# Interface changes in a nanobody designed against S-adenosylmethionine decarboxylase proenzyme

The target was S-adenosylmethionine decarboxylase proenzyme from a Dehalococcoidia bacterium.

Target sequence: MHLAIDGYGADSAKLSDETLVFRFLDEYPNVIGMTKVAAPQVYSYTGKVPDDWGVSGFVIIAESHISVHTFPDKGYLNIDIFSCNDFDISTSLDDVKAAFGVKGEVKTWTMDRSFDHATPREAYAGMVRERVFLSTARGSGDA

Starting nanobody, numbered sequentially rather than by an antibody scheme: EVQLVESGGGLVQAGGSLRLSCVASGITEEILWMAWYRQPPGNERDWVATILAGRTYYADSVKGRFTVSRDNAKNTLYLQMNSLEPEDTATYYCWDGDNNIWGQGTLVTVSS

Backbone model:
Amino acid sequence: MHLAIDGYGADSAKLSDETLVFRFLDEYPNVIGMTKVAAPQVYSYTGKVPDDWGVSGFVIIAESHISVHTFPDKGYLNIDIFSCNDFDISTSLDDVKAAFGVKGEVKTWTMDRSFDHATPREAYAGMVRERVFLSTARGSGDA
Amino acid sequence: EVQLVESGGGLVQAGGSLRLSCVASGITEEILWMAWYRQPPGNERDWVATILAGRTYYADSVKGRFTVSRDNAKNTLYLQMNSLEPEDTATYYCWDGDNNIWGQGTLVTVSS
């Protein structure tokens, strides 16, 4: 199961806090029933424009990952929670909102990324839907 | 300024129980993310248990033995530790995730 989250109106102080991002990445694999392969990696970055800076981090969990990217000046973050097992999406959304102080809009995407497809045709169809979704999203975002 | 003070640590025999307390002061808003961590002698600080927006989460090593709870009227986070084992020996720290504040720690020693 793959849950992607875009959060808006998040707490700028929390979004700039490397320790908070590290603690989320360190704790949350256990919440979704997964074991970390290694400690999380967390970095602060600065882009080419003044408000393009934040904290980026990830943790590898067995055959999966969790990633966090924050943009404190924008009050925005994105999170990927990819697990080969199922987890409670509604609870994870609420946890992310509480952990990062997300008070604005939340956009979510859920994808089945497992190897549990029964036939090669079903696996192929799943990959095609994901590619079409990504292509459509980029075309839609050119407004 | 938020401050956290842990108490309740001590020496206990294996199989025994202890209850740790973490009193928060200087709070202006409800704290949604609080946790217990522990640092065994000579080792790094490990996550033990979390309260996040009323939900509780536990490390695998303590599930079924430890219970985290809170009393909002007293601004106190609790850790009830049952069936203690020698490997539970550590300094236990309270963490406020909303303000990124740590307490000073309370030592728990479990003898065999």

All structures and binding effects described here were computed, and none was measured.

## CDR2 and the helix around target Asp95

Trial 1 made the change L52V in CDR2, where the binder's Leu52 lay against target Asp95, Ala98 and Ala99. The calculation strongly disfavored it, and the starting design remained the running best. The variant could not be placed reliably on the target. Valine is shorter than leucine and branches nearer the backbone, so it may have been unable to fill the same space.

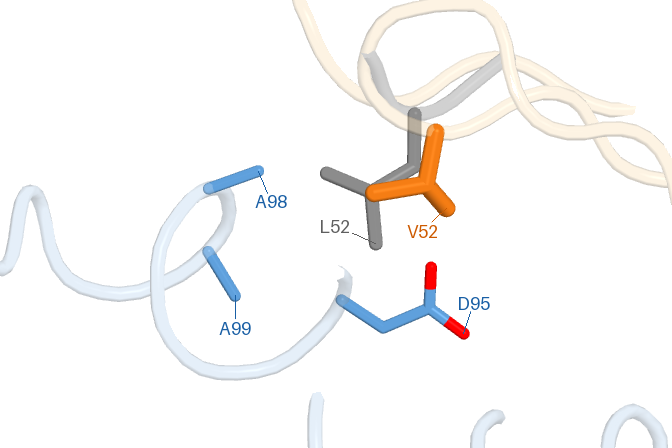
L52V beside target Asp95, Ala98 and Ala99, with the old side chain in gray, the new one in orange and target residues in blue. Each close-up shows one of several predicted models, with close polar atoms joined by dashes; the text follows the consensus of the predictions, so the two can differ.

Trial 2 combined L32T in CDR1 with R55Q in CDR2. Leu32 only grazed target Ala98, whereas Arg55 formed a salt bridge with target Asp95. The pair was predicted to impair binding greatly and was dropped. Thr32 stayed marginal, Gln55 rested on target Thr91 without the salt bridge, and binder Tyr37 lost its hydrogen bond to target Glu27. Losing the polar link to Asp95 was a plausible cause, although neither change was tested alone.

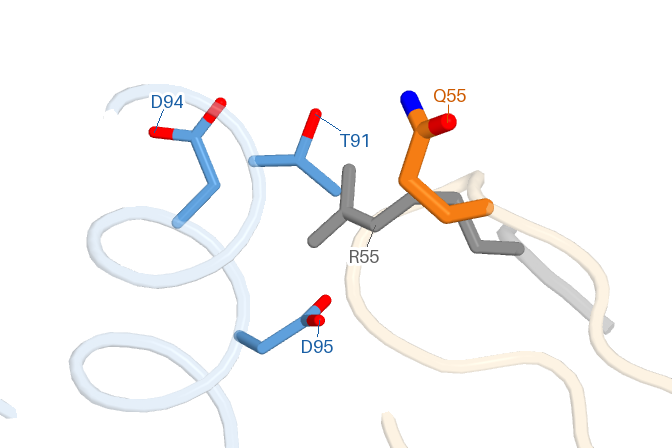
R55Q with target Thr91, Asp94 and Asp95.

Trial 3 introduced Y57H and A59P in CDR2. Tyr57 contacted target Val31 and Asp95 and hydrogen-bonded to the latter, while Ala59 scarcely reached target Asn30. Predicted binding was essentially unchanged, and the starting design was retained. His57 kept only the Val31 contact, Pro59 remained peripheral, and binder Arg55 gained a hydrogen bond to the backbone of target Thr91. The tyrosine's hydrogen bond was therefore either dispensable or offset by other adjustments.

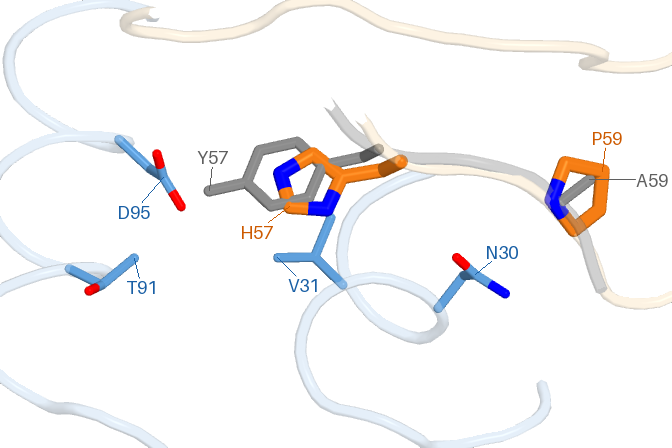
Y57H and A59P with target Asn30, Val31, Thr91 and Asp95.

In trial 4, L52W and R55T replaced both the leucine against target Asp95, Ala98 and Ala99 and the arginine paired with Asp95. This variant was heavily disfavored by the calculation and was set aside. No dependable bound arrangement emerged. Crowding by the large indole ring, loss of the salt bridge, or both could have been responsible.

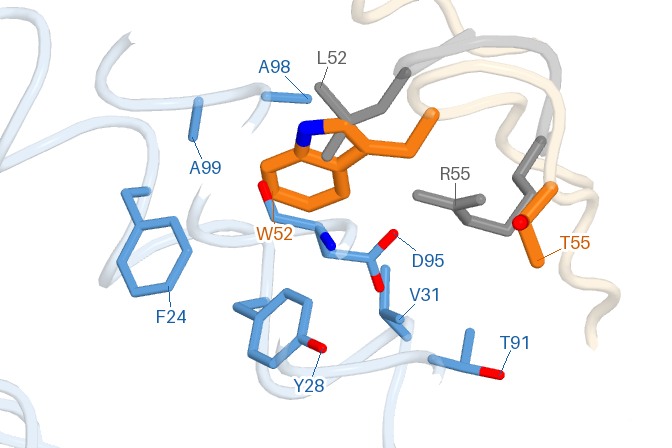
L52W and R55T among target Phe24, Tyr28, Val31, Thr91, Asp95, Ala98 and Ala99.

Trial 5 paired I31L, at a CDR1 position with no consistent target contact, with R55H, again replacing the salt-bridge partner of target Asp95. Together they were predicted to improve binding, and both entered the running best. His55 lay against target Thr91 and Asp94 and hydrogen-bonded to Asp95, while binder Ala53 also met Asp94. Histidine may have suited this acidic patch by offering a flat packing surface together with a hydrogen-bond donor. An indirect contribution from Leu31 could not be excluded.

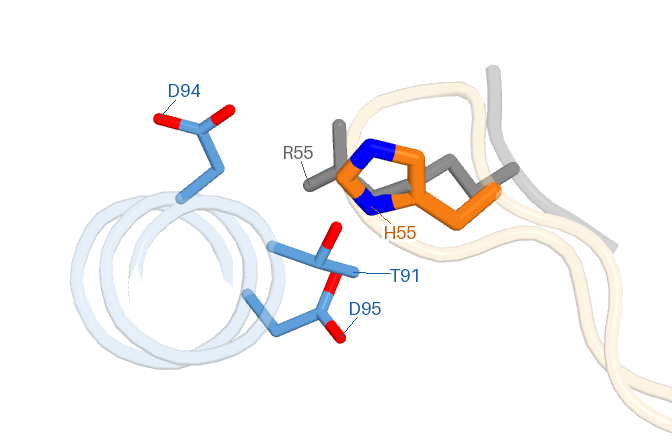
R55H with target Thr91, Asp94 and Asp95.

## CDR3 near target Arg23, and the CDR2 contacts

Trial 6 tested D98F in CDR3, where binder Asp98 formed a salt bridge with target Lys14. The calculation favored the change, which was carried forward. Phe98 packed against target Lys14 and Ala99, and its backbone hydrogen-bonded to target Arg23. Binder Glu29 now supplied a salt bridge to Lys14, and His55 gained a hydrogen bond to target Asp94. The ring probably buried nonpolar surface, including the lysine's hydrocarbon stem, while another acid took over the charge pairing.

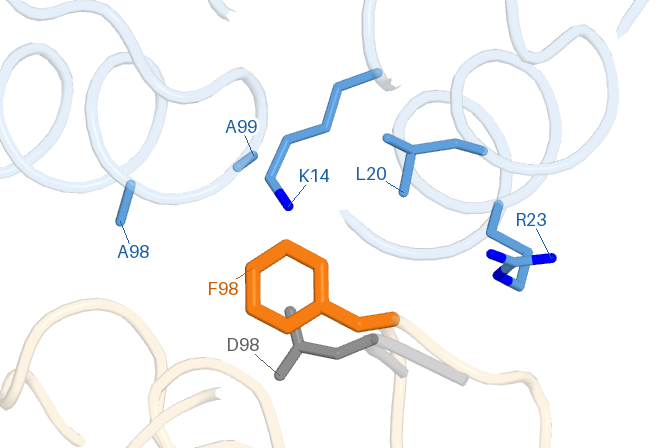
D98F, with the old binder laid onto the new pose, near target Lys14, Leu20, Arg23, Ala98 and Ala99.

Trial 7 made Y57E. In the running best, Tyr57 touched target Val31, Thr91 and Asp95 and hydrogen-bonded to Asp95. Binding was predicted to be severely impaired, so tyrosine stayed. The modelled complex was too uncertain for contacts to be assigned. Glutamate removed an aromatic surface and would have put a negative charge beside Asp95, a likely source of repulsion.

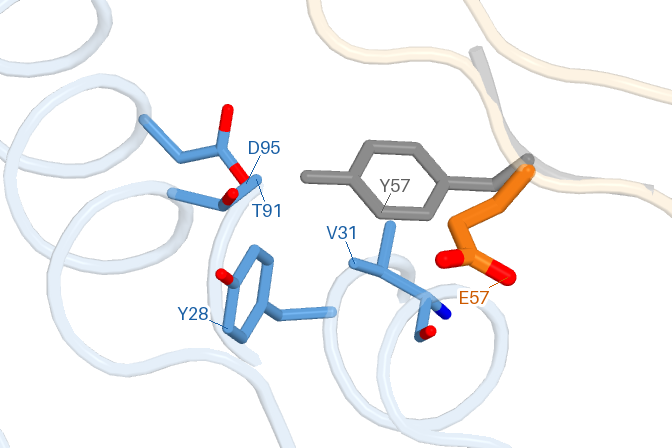
Y57E, with the variant laid onto the earlier design's pose, near target Tyr28, Val31, Thr91 and Asp95.

Trial 8 altered CDR3 with W95K and N100W. Binder Trp95 lay against target Arg23 and Glu27, and Asn100 also touched Arg23. The combination was disfavored by the calculation and was not kept. Lys95 found no lasting partner, Trp100 maintained contact with Arg23, and binder Tyr37 lost its hydrogen bond to Glu27. A positive charge near Arg23 or extra bulk at position 100 might have been the burden, but the trial did not separate them.

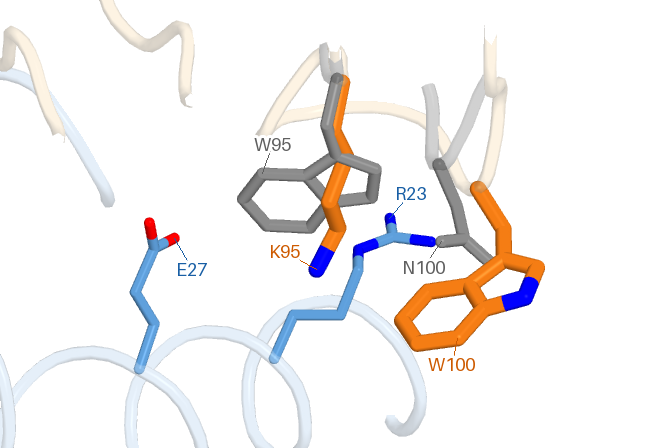
W95K and N100W with target Arg23 and Glu27.

Trial 9 examined F98L, replacing the ring that met target Lys14 and Ala99. The calculation showed no clear preference, and Phe98 was retained. Leu98 lost the Lys14 contact but preserved both the packing against Ala99 and the backbone hydrogen bond to target Arg23. This suggested that a sizeable hydrophobic side chain was sufficient here, whether aromatic or not.

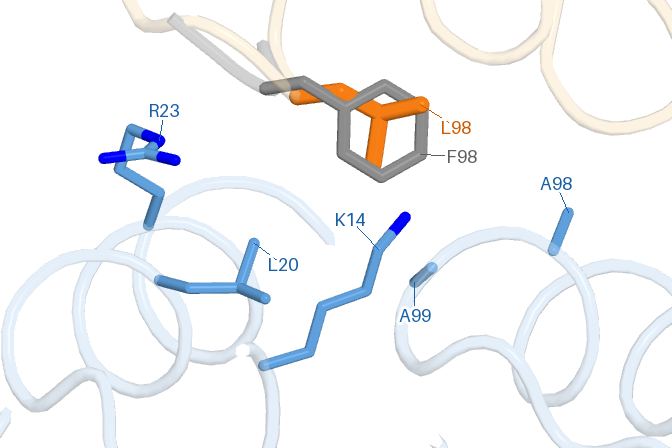
F98L with target Lys14, Leu20, Arg23, Ala98 and Ala99.

Trial 10 returned to CDR2 with L52I, at a leucine that now contacted target Tyr28 and Asp95. The change was predicted to impair binding and was discarded. Ile52 touched Asp95 but not Tyr28, and the hydrogen bond from binder His55 shifted from target Asp94 to Asp95. Because leucine and isoleucine are isomers, the result pointed to a preference for shape beyond size or hydrophobicity.

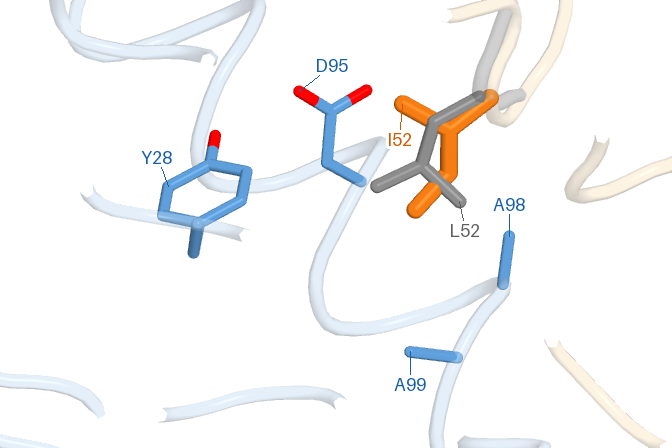
L52I with target Tyr28, Asp95, Ala98 and Ala99.

In trial 11, H55T replaced the histidine that rested on target Thr91 and hydrogen-bonded to Asp94. It was strongly disfavored by the calculation, leaving the running best as it was. Thr55 still touched Thr91 but made no bond to the aspartate. Threonine was probably too short to reach the target's acidic side chains, which both arginine and histidine had engaged.

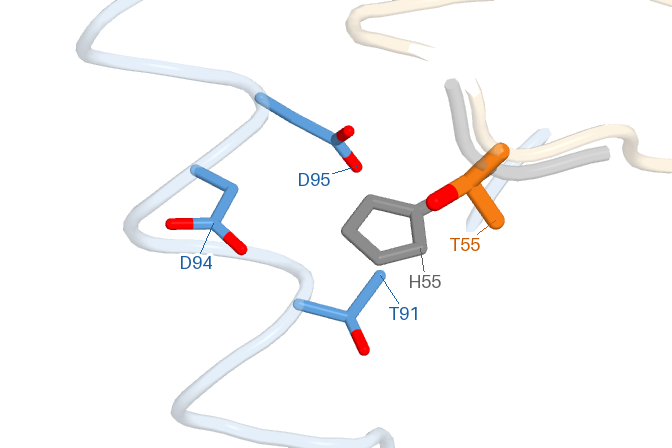
H55T with target Thr91, Asp94 and Asp95.

Trial 12 applied Y57I to the tyrosine spanning target Val31, Thr91 and Asp95. A large impairment of binding was predicted, and the change was rejected. Ile57 contacted only Val31 and could not hydrogen-bond to Asp95. Histidine had been tolerated with similarly reduced contacts in trial 3, albeit alongside A59P in an earlier design. The flat aromatic ring may thus have mattered more than the hydrogen bond.

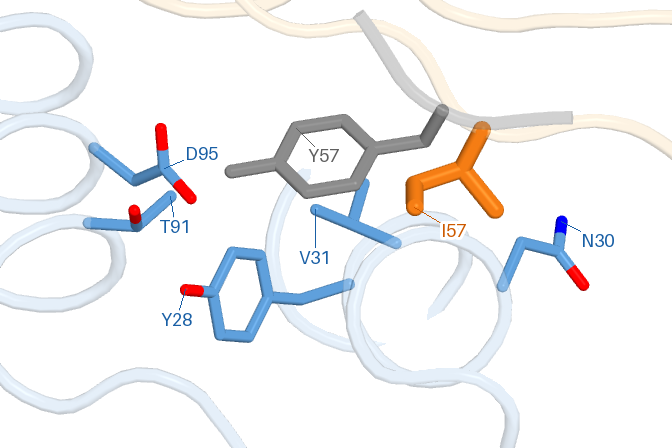
Y57I with target Tyr28, Asn30, Val31, Thr91 and Asp95.

Trial 13 made W95S in CDR3, removing the indole that lay against target Arg23 and Glu27. This change was predicted to improve binding and joined the running best. Ser95 hydrogen-bonded to Arg23, while the backbones of binder Gly97 and Phe98 gave up their bonds to that residue. Binder Trp33 gained a hydrogen bond to Glu27 and contact with target Ala99, and binder Tyr37 packed against Glu27.

A small, neutral polar residue may have accommodated Arg23 while letting its neighbors settle closer. The same Trp33 contacts had appeared in the disfavored Lys95 variant of trial 8, so they alone did not ensure a predicted gain.

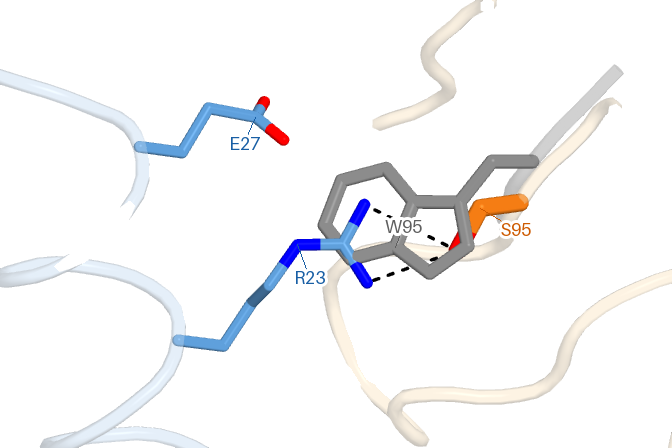
W95S with target Arg23 and Glu27.

Trial 14 lengthened the adjacent side chain with D96E, where binder Asp96 had only brushed target Arg23. The effect on predicted binding was negligible, and aspartate was kept. Glu96 hydrogen-bonded to Arg23 through its backbone, so the longer side chain apparently added little of its own.

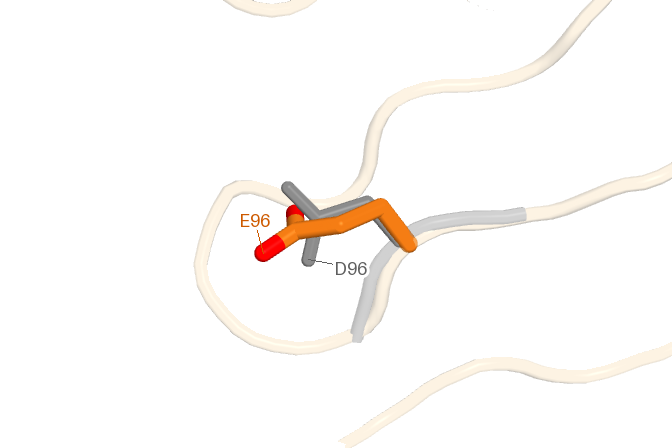
D96E, with no target residue close enough to be drawn.

## The surface around target Phe24, Glu27 and Tyr28

Trial 15 combined L52P with G97R. Leu52 sat against target Asp95, and Gly97 in CDR3 made only glancing contact with target Arg23. The calculation strongly disfavored the pair, and neither change was adopted. No trustworthy complex was obtained. Proline could have distorted CDR2, while arginine could have restricted CDR3 or repelled Arg23, but their effects were not distinguishable.

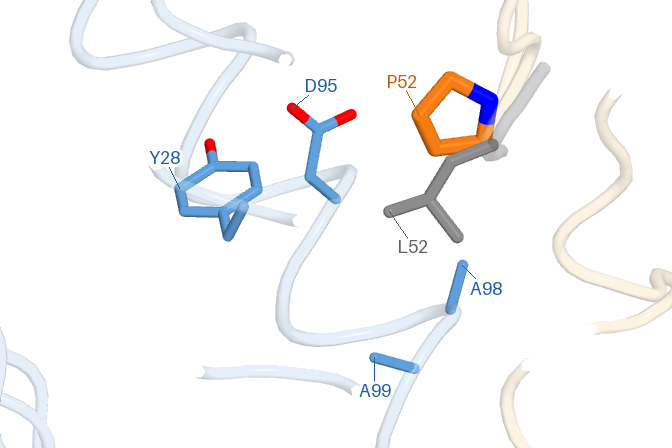
L52P with target Tyr28, Asp95, Ala98 and Ala99.

Trial 16 tested T50W in CDR2, where Thr50 hydrogen-bonded to target Glu27 and packed against Glu27 and Val31. It was predicted to impair binding greatly, so threonine remained. Trp50 preserved those interactions and added target Tyr28, but binder Leu32 and Ala53 lost contact with target Ala98 and Asp94, respectively. The bulky ring may have propped the binder away from that helix despite making more contact locally.

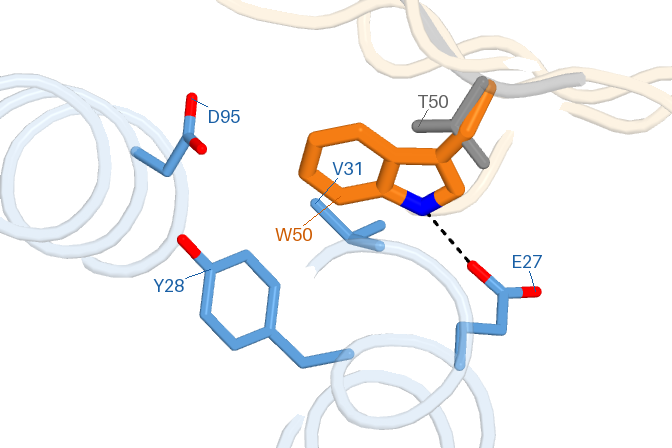
T50W with target Glu27, Tyr28, Val31 and Asp95.

Trial 17 introduced L52Y at the leucine adjoining target Asp95. The variant was sharply disfavored by the calculation and went no further. Tyr52 reached target Tyr28 as well as Asp95, but binder Thr50 separated from target Val31, and binder Ala53 from target Asp94. The larger side chain seemingly fitted only at its neighbors' expense.

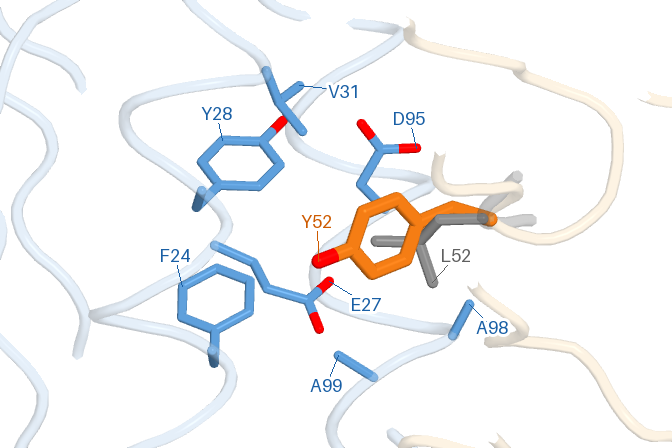
L52Y among target Phe24, Glu27, Tyr28, Val31, Asp95, Ala98 and Ala99.

Trial 18 joined W33T in CDR1 with L52N. Trp33 covered target Leu20, Arg23, Phe24 and Ala99 and hydrogen-bonded to Glu27, while Leu52 met target Asp95. The two changes were predicted to impair binding severely and were not retained. The binder's placement could not be established. Both changes removed nonpolar surface, which probably undermined the packing, although the share of each was unknown.

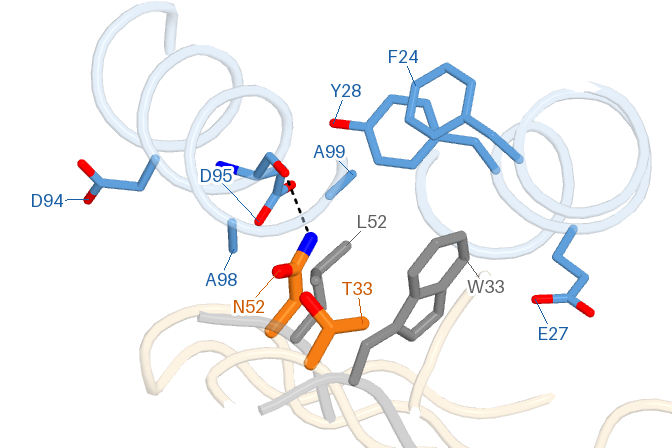
W33T and L52N among target Phe24, Glu27, Tyr28, Asp94, Asp95, Ala98 and Ala99.

## The interface as a whole

The best design overall came from trial 13 and carried I31L, R55H, W95S and D98F. The calculation strongly favored it over the starting nanobody, and its interface was predicted with confidence.

Final sequence: EVQLVESGGGLVQAGGSLRLSCVASGITEELLWMAWYRQPPGNERDWVATILAGHTYYADSVKGRFTVSRDNAKNTLYLQMNSLEPEDTATYYCSDGFNNIWGQGTLVTVSS

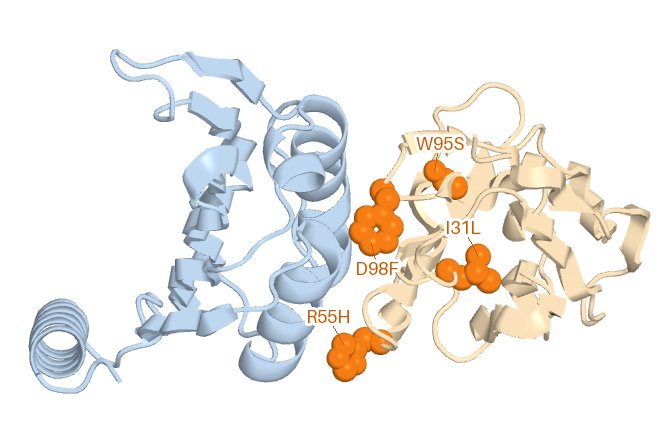
The whole final complex, with the target in pale blue, the binder in pale orange and side chains that differ from the start as orange spheres.

The predictions favored a binder that fitted closely against the target's two helical stretches, from Thr19 to Val31 and from Thr91 to Ala99. Binder Trp33 bridged them and, with Tyr37 and Thr50, hydrogen-bonded to target Glu27, although Trp33 was never changed alone and Tyr37 was never changed. In CDR2, compact threonine was preferred to tryptophan at position 50, and leucine to every replacement tried at 52. Position 55 was best served by a side chain able to bond to target Asp94 or Asp95, such as histidine, and position 57 apparently by an aromatic ring over target Val31.

In CDR3, the predictions favored a small polar residue at binder position 95, facing target Arg23. They also favored phenylalanine or leucine at 98 against target Ala99, with binder Glu29 pairing with target Lys14. They argued against extra bulk at binder positions 50 and 52, branching next to the backbone at 52, a side chain that missed the aspartates at 55, and an acidic or aliphatic replacement at 57.